Researcher: The target is a MerR family transcriptional regulator from an unclassified Amycolatopsis: MADLGNLDDQDYPAFTTGQAAKMLGVQEAFLRSLDTANLVRPHRSEGGHRRYSRRQLTLVVRLREQLDDGHTLAAAARIIGLQDQLTDTQNQLADAENTITDLRAQLDQR

The starting binder is a nanobody, numbered sequentially along its chain: QVQLVETGGGLVQPGGSLRLSCTASGFTGNIYLMTWYRQAPGKQRELVAVIIPSYGLTNYTDSVRGRFTISRDNTKNMVYLQMNSLKPEDTAVYYCNVGGSDSWGQGTQVTVSS

Here is the predicted structure of the unmutated complex.
């Protein structure tokens, strides 16, 4: 098992605005517009520079996809929220089903 | 739960090539962003390459541009890193990540030594 330190934390603010823009093929102005809209708010370094986390880079891609599909920014944000809620619910359901399976196996052993 | 397995590392001479593979399993939902990182001993980990499948977009850190190629099997949860013209500076443990995942594999060691 490798010791990844801060890399294990997807919320660690690793990327400058320039790095993020280059990685994602977007303009820095686009990233700043998402910050202004309170949708992707990067952390500030000690020097005051924006730093984006891995989670935030993924969120930028997700928002861009919805915008490219023709949705308003507000609709894009809502769709992403609903997608995340659905995923969380599905994960909770899977966990509950595994628990039921384990409990039934214990009862069958009696 | 997302599980990531990196393979394909090894010992090569300068100028040699390696092909790294990353297999993701247990993933639900769309994969929006796939990346390769590397970490040399005593150094901070750094981004190597990124692919955004929906746009077919690839990008690389400057030190590997033109030598490495990231690609994806469109029918599988697999990402590859073709590494050509390897240099001693490329020696590191290489890790893949799929966007939104907190999970990491053990990585695969790449050693470039004469």
């Amino acid at each position: 098992m490798a010791d990844l330190g801060n890399l294990d934390d997807q919320d660690y603010p690793a990327f400058t605005t320039g790095q993020a823009a280059k990685m994602l093929g977007v303009q820095e102005a686009f990233l700043r517009s998402l910050d202004t809209a309170n949708l992707v708010r990067p952390h500030r370094s000690e020097g005051g520079h924006r730093r984006y986390s891995r989670r935030q880079l993924t969120l930028v891609v997700r928002l861009r996809e919805q915008l490219d599909d023709g949705h308003t920014l507000a609709a894009a944000a809502r769709i992403i929220g609903l997608q995340d809620q659905l995923t969380d619910t599905q994960n909770q359901l899977a966990d509950a089903e595994n628990t039921i399976t384990d409990l039934r196996a214990q009862l069958d052993q009696r | 739960q997302v599980q990531l397995v990196e393979t394909g590392g090894g010992l090569v001479q300068p100028g040699g090539s390696l092909r790294l593979s990353c297999t993701a399993s247990g993933f639900t939902g769309n994969i929006y962003l796939m990346t390769w990182y590397r970490q040399a001993p005593g150094k901070q980990r750094e981004l190597v390459a990124v692919i955004i499948p929906s746009y077919g977009l690839t990008n690389y850190t400057d030190s590997v541009r033109g030598r490495f190629t990231i690609s994806r099997d469109n029918t599988k949860n697999m990402v590859y890193l073709q590494m050509n013209s390897l240099k001693p500076e490329d020696t590191a443990v290489y890790y893949c990540n799929v966007g939104g995942s907190d999970s990491w594999g053990q990585g695969t060691q790449v050693t470039v030594s004469s």

How does it sit?

Modeller: The structures and binding effects we discuss are all computed, not measured. The nanobody's CDR1 and CDR2 loops meet the target helix carrying Val61 and Glu65. Its framework covers target Leu7, Phe15 and Met23, while CDR3 reaches target Gln10 and Arg54.

Researcher: Take Tyr32→Arg with Leu33→Arg in CDR1. Tyr32 rests against target Thr58, Arg62 and Glu65, while Leu33 grazes the surface. Does this mutant at least match the start?

Modeller: No, it is predicted to fall far short, with no reliable placement. Two added positive charges near target Arg62 may be hard to accommodate.

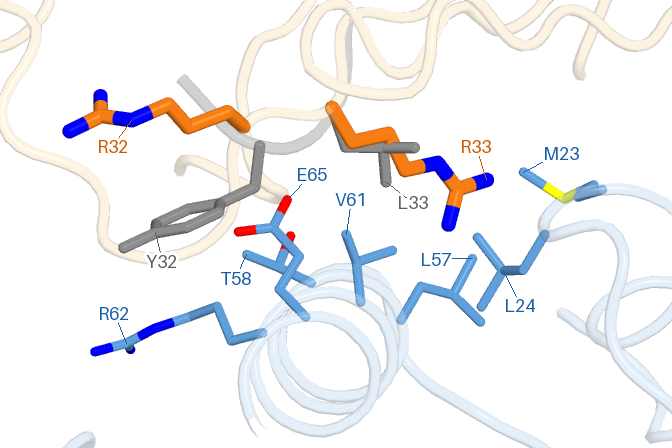
Tyr32→Arg and Leu33→Arg on the earlier pose, with old side chains gray, new ones orange and target residues, including Thr58, Arg62 and Glu65, blue. In every panel, a dashed line is a polar contact in that particular model; the text counts only contacts that most of the models share.

Researcher: In CDR2, Ser54 hydrogen-bonds to target Glu65, and Tyr55 lies along Arg64, Glu65 and Asp68. Is Ser54→Arg with Tyr55→Trp worse than the start?

Modeller: No, predicted binding is better, and both changes carry forward. Binder Arg54 forms salt bridges with target Glu65 and Asp69, while Trp55 reaches Val61 and keeps a hydrogen bond to Asp68. Charge pairing and wider packing could both contribute.

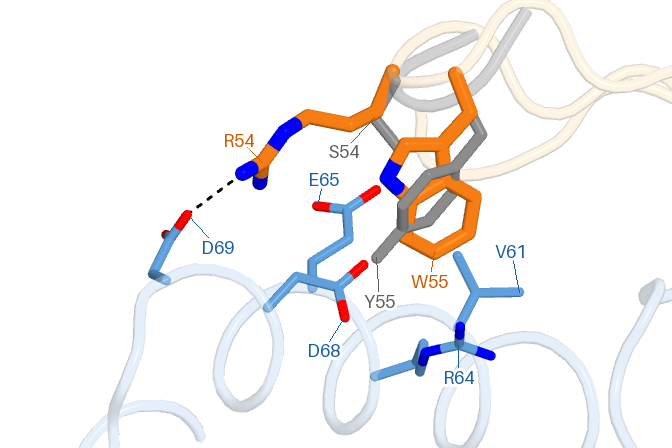
Ser54→Arg and Tyr55→Trp beside target Val61, Glu65, Asp68 and Asp69.

Researcher: Do Arg54→Asp and Asn59→Asp hold the target more firmly than that design? They replace the salt-bridging arginine and a CDR2 contact with target Met23.

Modeller: No, far less firmly in the prediction, and no convincing pose emerges. Asp54 probably repels the acidic patch, though Asp59 may share the blame.

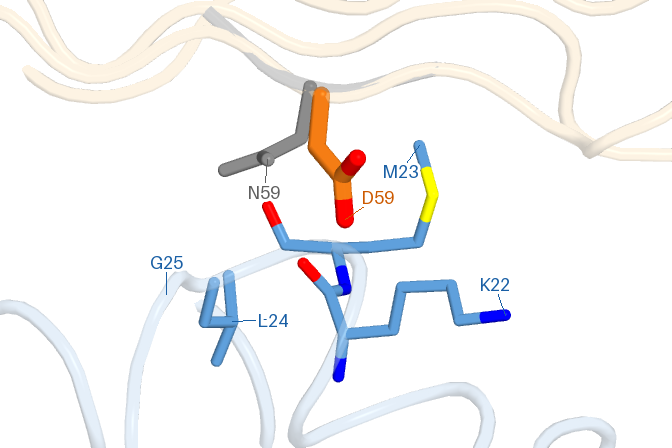
Asn59→Asp on the earlier pose, near target Lys22 and Met23.

Researcher: Suppose Arg54→Asp comes with Tyr32→His, altering both residues' contacts with target Glu65. Does that measure up to the best design so far?

Modeller: No, its predicted binding falls short. His32 touches target Arg62 and hydrogen-bonds to Glu65, but Asp54 puts a like charge beside Glu65, and binder Trp55 loses its bond to Asp68. Charge reversal again looks costly.

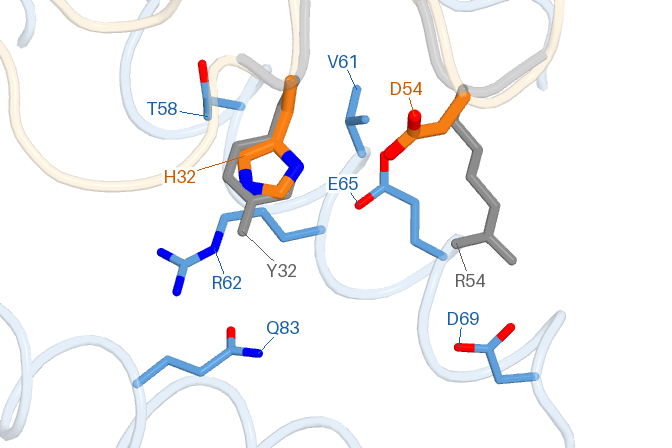
Tyr32→His and Arg54→Asp with target Arg62, Glu65 and Asp69.

Researcher: Ile52 in CDR2 nestles against target Leu24 and Val61, and Asp102 in CDR3 hydrogen-bonds to target Gln10. Is Ile52→Tyr with Asp102→Tyr worse?

Modeller: Yes, it is predicted to be far worse. Without a dependable pose, I can only suggest that tyrosine is too bulky for the space at 52.

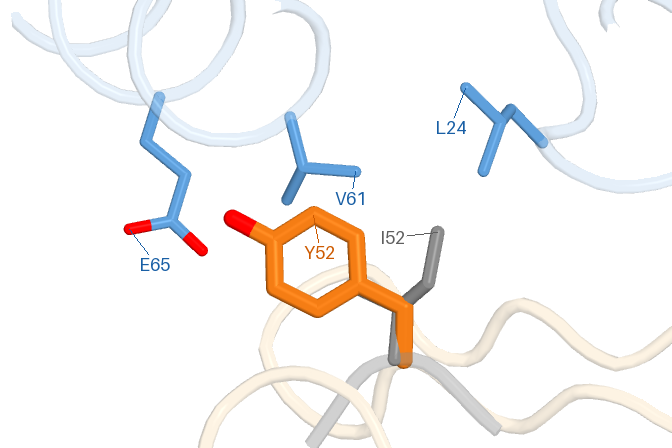
Ile52→Tyr on the earlier pose, by target Leu24, Val61 and Glu65.

Researcher: Would Tyr32→Pro with Leu33→Gly tighten the hold? They replace the ring against target Arg62 and a light touch on target Leu57 and Thr58.

Modeller: No, the modelled hold is much weaker, and the placement is uncertain. The ring's packing is presumably lost, and proline beside flexible glycine may reshape CDR1.

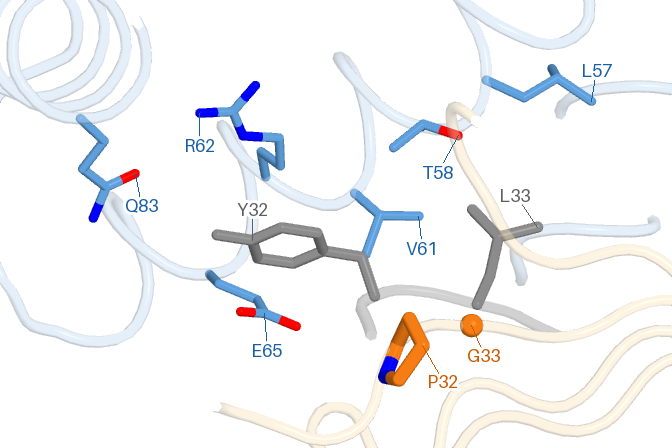
Tyr32→Pro and Leu33→Gly on the earlier pose, near target Leu57, Thr58 and Arg62.

Researcher: Ile52→Thr alters the contact with target Leu24 and Val61, and Ser101→Met alters a CDR3 residue whose backbone bonds to target Arg54. Does the pair clear the bar set by the best design so far?

Modeller: No, computed binding is weaker. Thr52 only brushes target Val61, and Met101 loses the backbone bond. Either loss could matter.

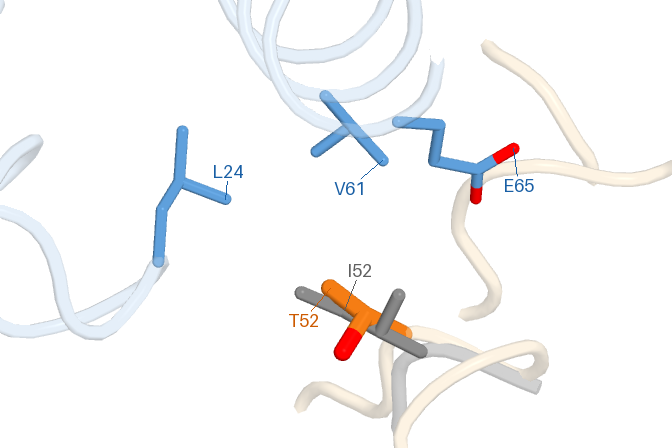
Ile52→Thr with target Leu24, Val61 and Glu65.

Researcher: Is Tyr32→Met with Asn97→Tyr a step down? Tyr32 covers target Thr58, Arg62 and Glu65, and Asn97 in CDR3 hydrogen-bonds to target Arg54.

Modeller: Yes, a large one in predicted binding. Met32 misses Thr58. Tyr97 leans on target Arg54 but bonds to Gln10, and binder Ser101's backbone bond also moves to Gln10. Reduced packing and a rearranged CDR3 may both hurt.

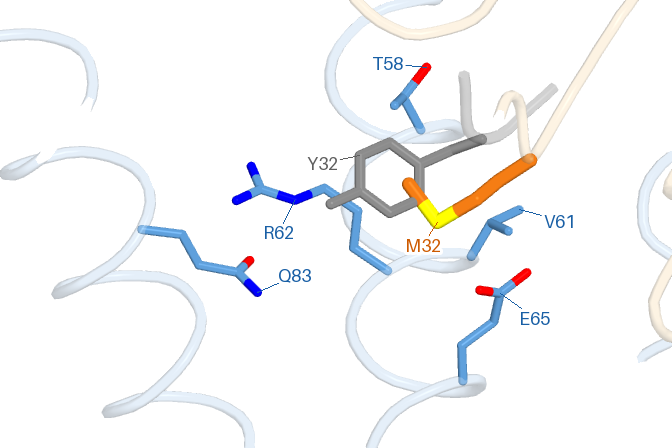
Tyr32→Met against target Thr58, Arg62 and Glu65.

Researcher: Binder Asn97 and the backbone of Gly100 both bond to target Arg54. Do Asn97→Leu and Gly100→Ala give a firmer grip?

Modeller: No, the expected grip is about the same, so neither is kept. Leu97 lies against target Arg54, while Ala100 touches Gln10 and Arg55 and makes a backbone bond to Gln10. These contacts may offset the lost bonds.

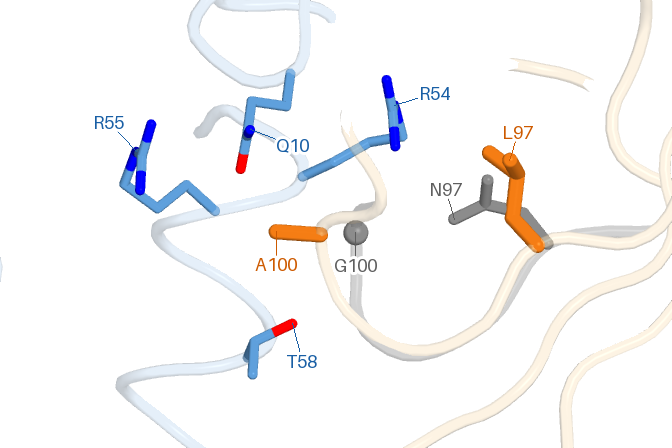
Asn97→Leu and Gly100→Ala among target Gln10, Arg54 and Arg55.

Researcher: Tyr32→Val with Leu33→Pro replaces the CDR1 ring on target Thr58, Arg62 and Glu65, plus its lightly touching neighbour. Is that at least as good as the best design so far?

Modeller: No, it is predicted to be far poorer, with no trustworthy pose. Valine probably lacks the ring's reach, and proline may distort the loop.

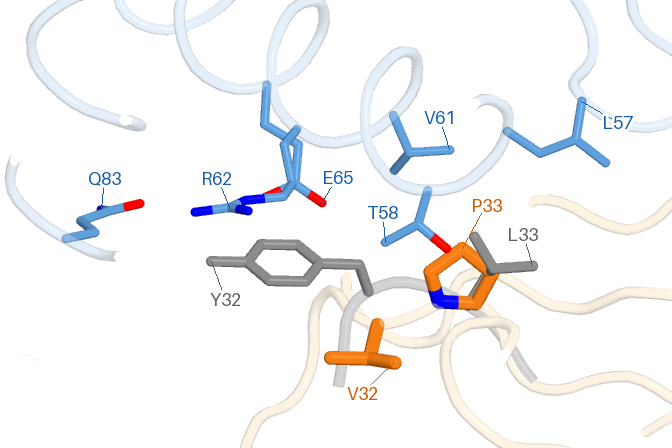
Tyr32→Val and Leu33→Pro on the earlier pose, by target Thr58, Arg62 and Glu65.

Researcher: Do Gly100→Tyr and Asp102→Tyr weaken binding? The old residues hydrogen-bond to target Arg54 and Gln10, respectively.

Modeller: Yes, predicted binding is weaker. Tyr100 merely skims target Arg55, while Tyr102 bonds to Arg55 and rests on Gln10. The rings apparently fail to repay the original hydrogen bonds.

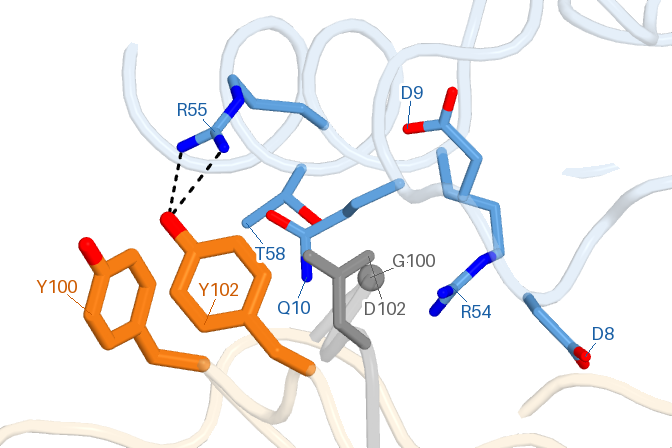
Gly100→Tyr and Asp102→Tyr near target Gln10, Arg54 and Arg55.

Researcher: Binder Ile52 and Trp55 both contact target Val61. I'm curious whether Ile52→Thr with Trp55→Tyr holds more firmly.

Modeller: No, about as firmly in the prediction, and neither is kept. Thr52 makes only faint contact, but Tyr55 lies along target Arg64, Glu65 and Asp68, and binder Arg54 gains a bond to Glu65's backbone. That may compensate for the smaller side chain at 52.

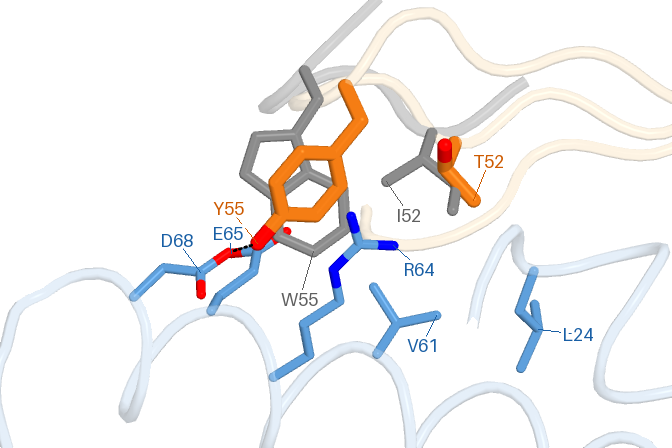
Ile52→Thr and Trp55→Tyr with target Leu24, Val61, Arg64 and Asp68.

Researcher: Now pair Trp55→Tyr with Leu57→Ser in CDR2. The tryptophan touches target Val61, Arg64 and Glu65, and the leucine touches target Leu24. Does this mutant match the best design so far?

Modeller: Yes, it is predicted to surpass it, and both changes carry forward. Tyr55 trades contact with target Val61 for packing against Asp68, keeping the hydrogen bond there. Ser57 has no steady partner. These contacts don't clearly explain the gain, and neither change is isolated.

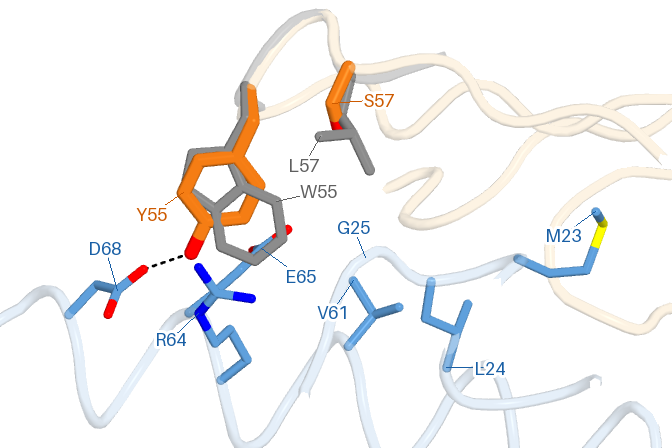
Trp55→Tyr and Leu57→Ser beside target Leu24, Arg64, Glu65 and Asp68.

Researcher: Against that new design, is Tyr32→Arg with Ile52→Leu worse? Tyr32 still meets target Thr58, Arg62 and Glu65, and Ile52 meets Leu24 and Val61.

Modeller: Yes, modelled binding is worse. Arg32 gains a salt bridge to target Glu65 but sits near positive Arg62, and Leu52 loses Val61. Repulsion and poorer fit may outweigh the bridge.

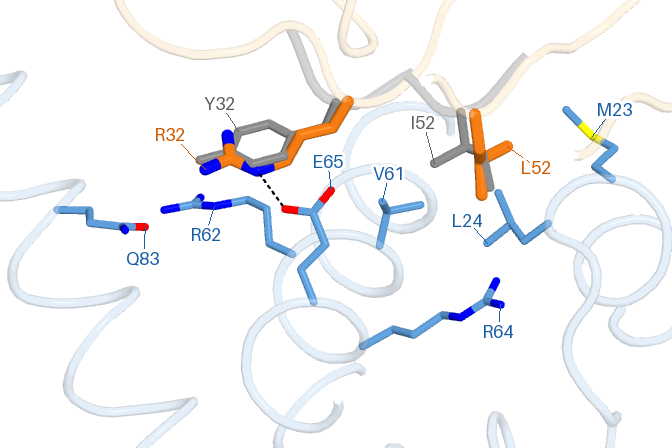
Tyr32→Arg and Ile52→Leu with target Leu24, Val61, Arg62 and Glu65.

Researcher: Thr28 in CDR1 grazes target Thr87, while Asp102 bonds to target Gln10 and now pairs with target Arg54. Do Thr28→Ser and Asp102→Glu strengthen the hold?

Modeller: No, the predicted hold is about equal, and neither is kept. Ser28 stays marginal. Glu102 moves the salt bridge to target Arg55, loses the Gln10 hydrogen bonds and lies near acidic Asp9 and Asp11. Either acid seems tolerable here.

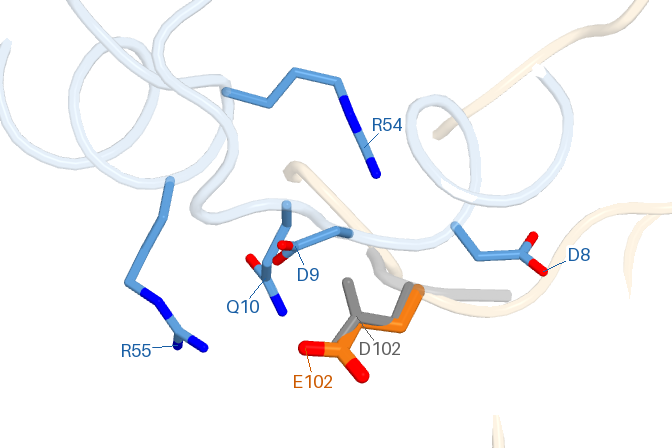
Asp102→Glu among target Asp9, Gln10, Arg54 and Arg55.

Researcher: Tyr32→Ile with Ile52→Ala shrinks the side chains against target Arg62 and Val61, respectively. Does that keep pace with the best design so far?

Modeller: No, it falls far behind in predicted binding, without a credible pose. Trimming both probably removes too much packing.

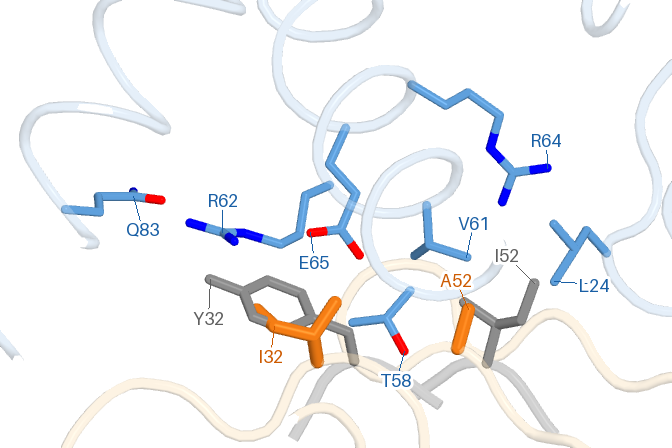
Tyr32→Ile and Ile52→Ala on the earlier pose, near target Leu24, Val61 and Arg62.

Researcher: Which design comes out best overall?

Modeller: The one carrying Ser54→Arg and Leu57→Ser, with position 55 back to tyrosine. It is predicted to bind far better than the start, with moderate confidence in its interface: QVQLVETGGGLVQPGGSLRLSCTASGFTGNIYLMTWYRQAPGKQRELVAVIIPRYGSTNYTDSVRGRFTISRDNTKNMVYLQMNSLKPEDTAVYYCNVGGSDSWGQGTQVTVSS

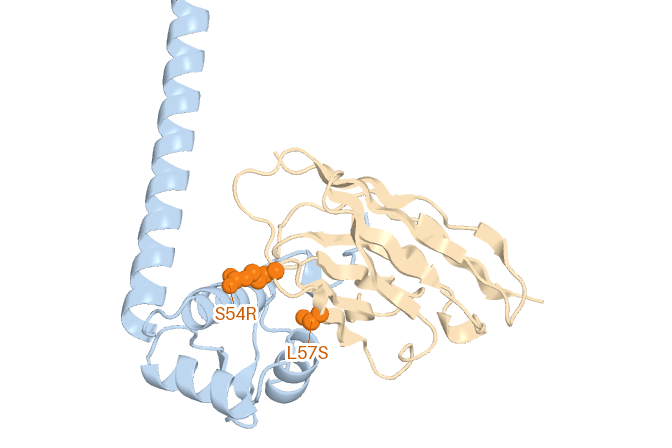
The final complex, with the target pale blue, the binder pale orange, and Ser54→Arg and Leu57→Ser as orange spheres.

Researcher: So what does this target want from a binder?

Modeller: The predictions favor arginine at binder position 54, facing target Glu65 and Asp69, and an aromatic hydrogen-bond donor at 55 for target Asp68. They favor keeping Tyr32 against the helix and Ile52 against target Leu24 and Val61, although replacements there always come with another change. Binder position 57 can be small and polar, at least alongside Tyr55.

They also favor a compact CDR3 that hydrogen-bonds around target Gln10 and Arg54, with an acid at 102. The binder's unchanged Tyr37, Leu47, Val50 and Trp104 supply further packing. They argue against an acid at 54, against proline-containing pairs at 32 and 33, and against the combinations that put tyrosine at 52 or into CDR3.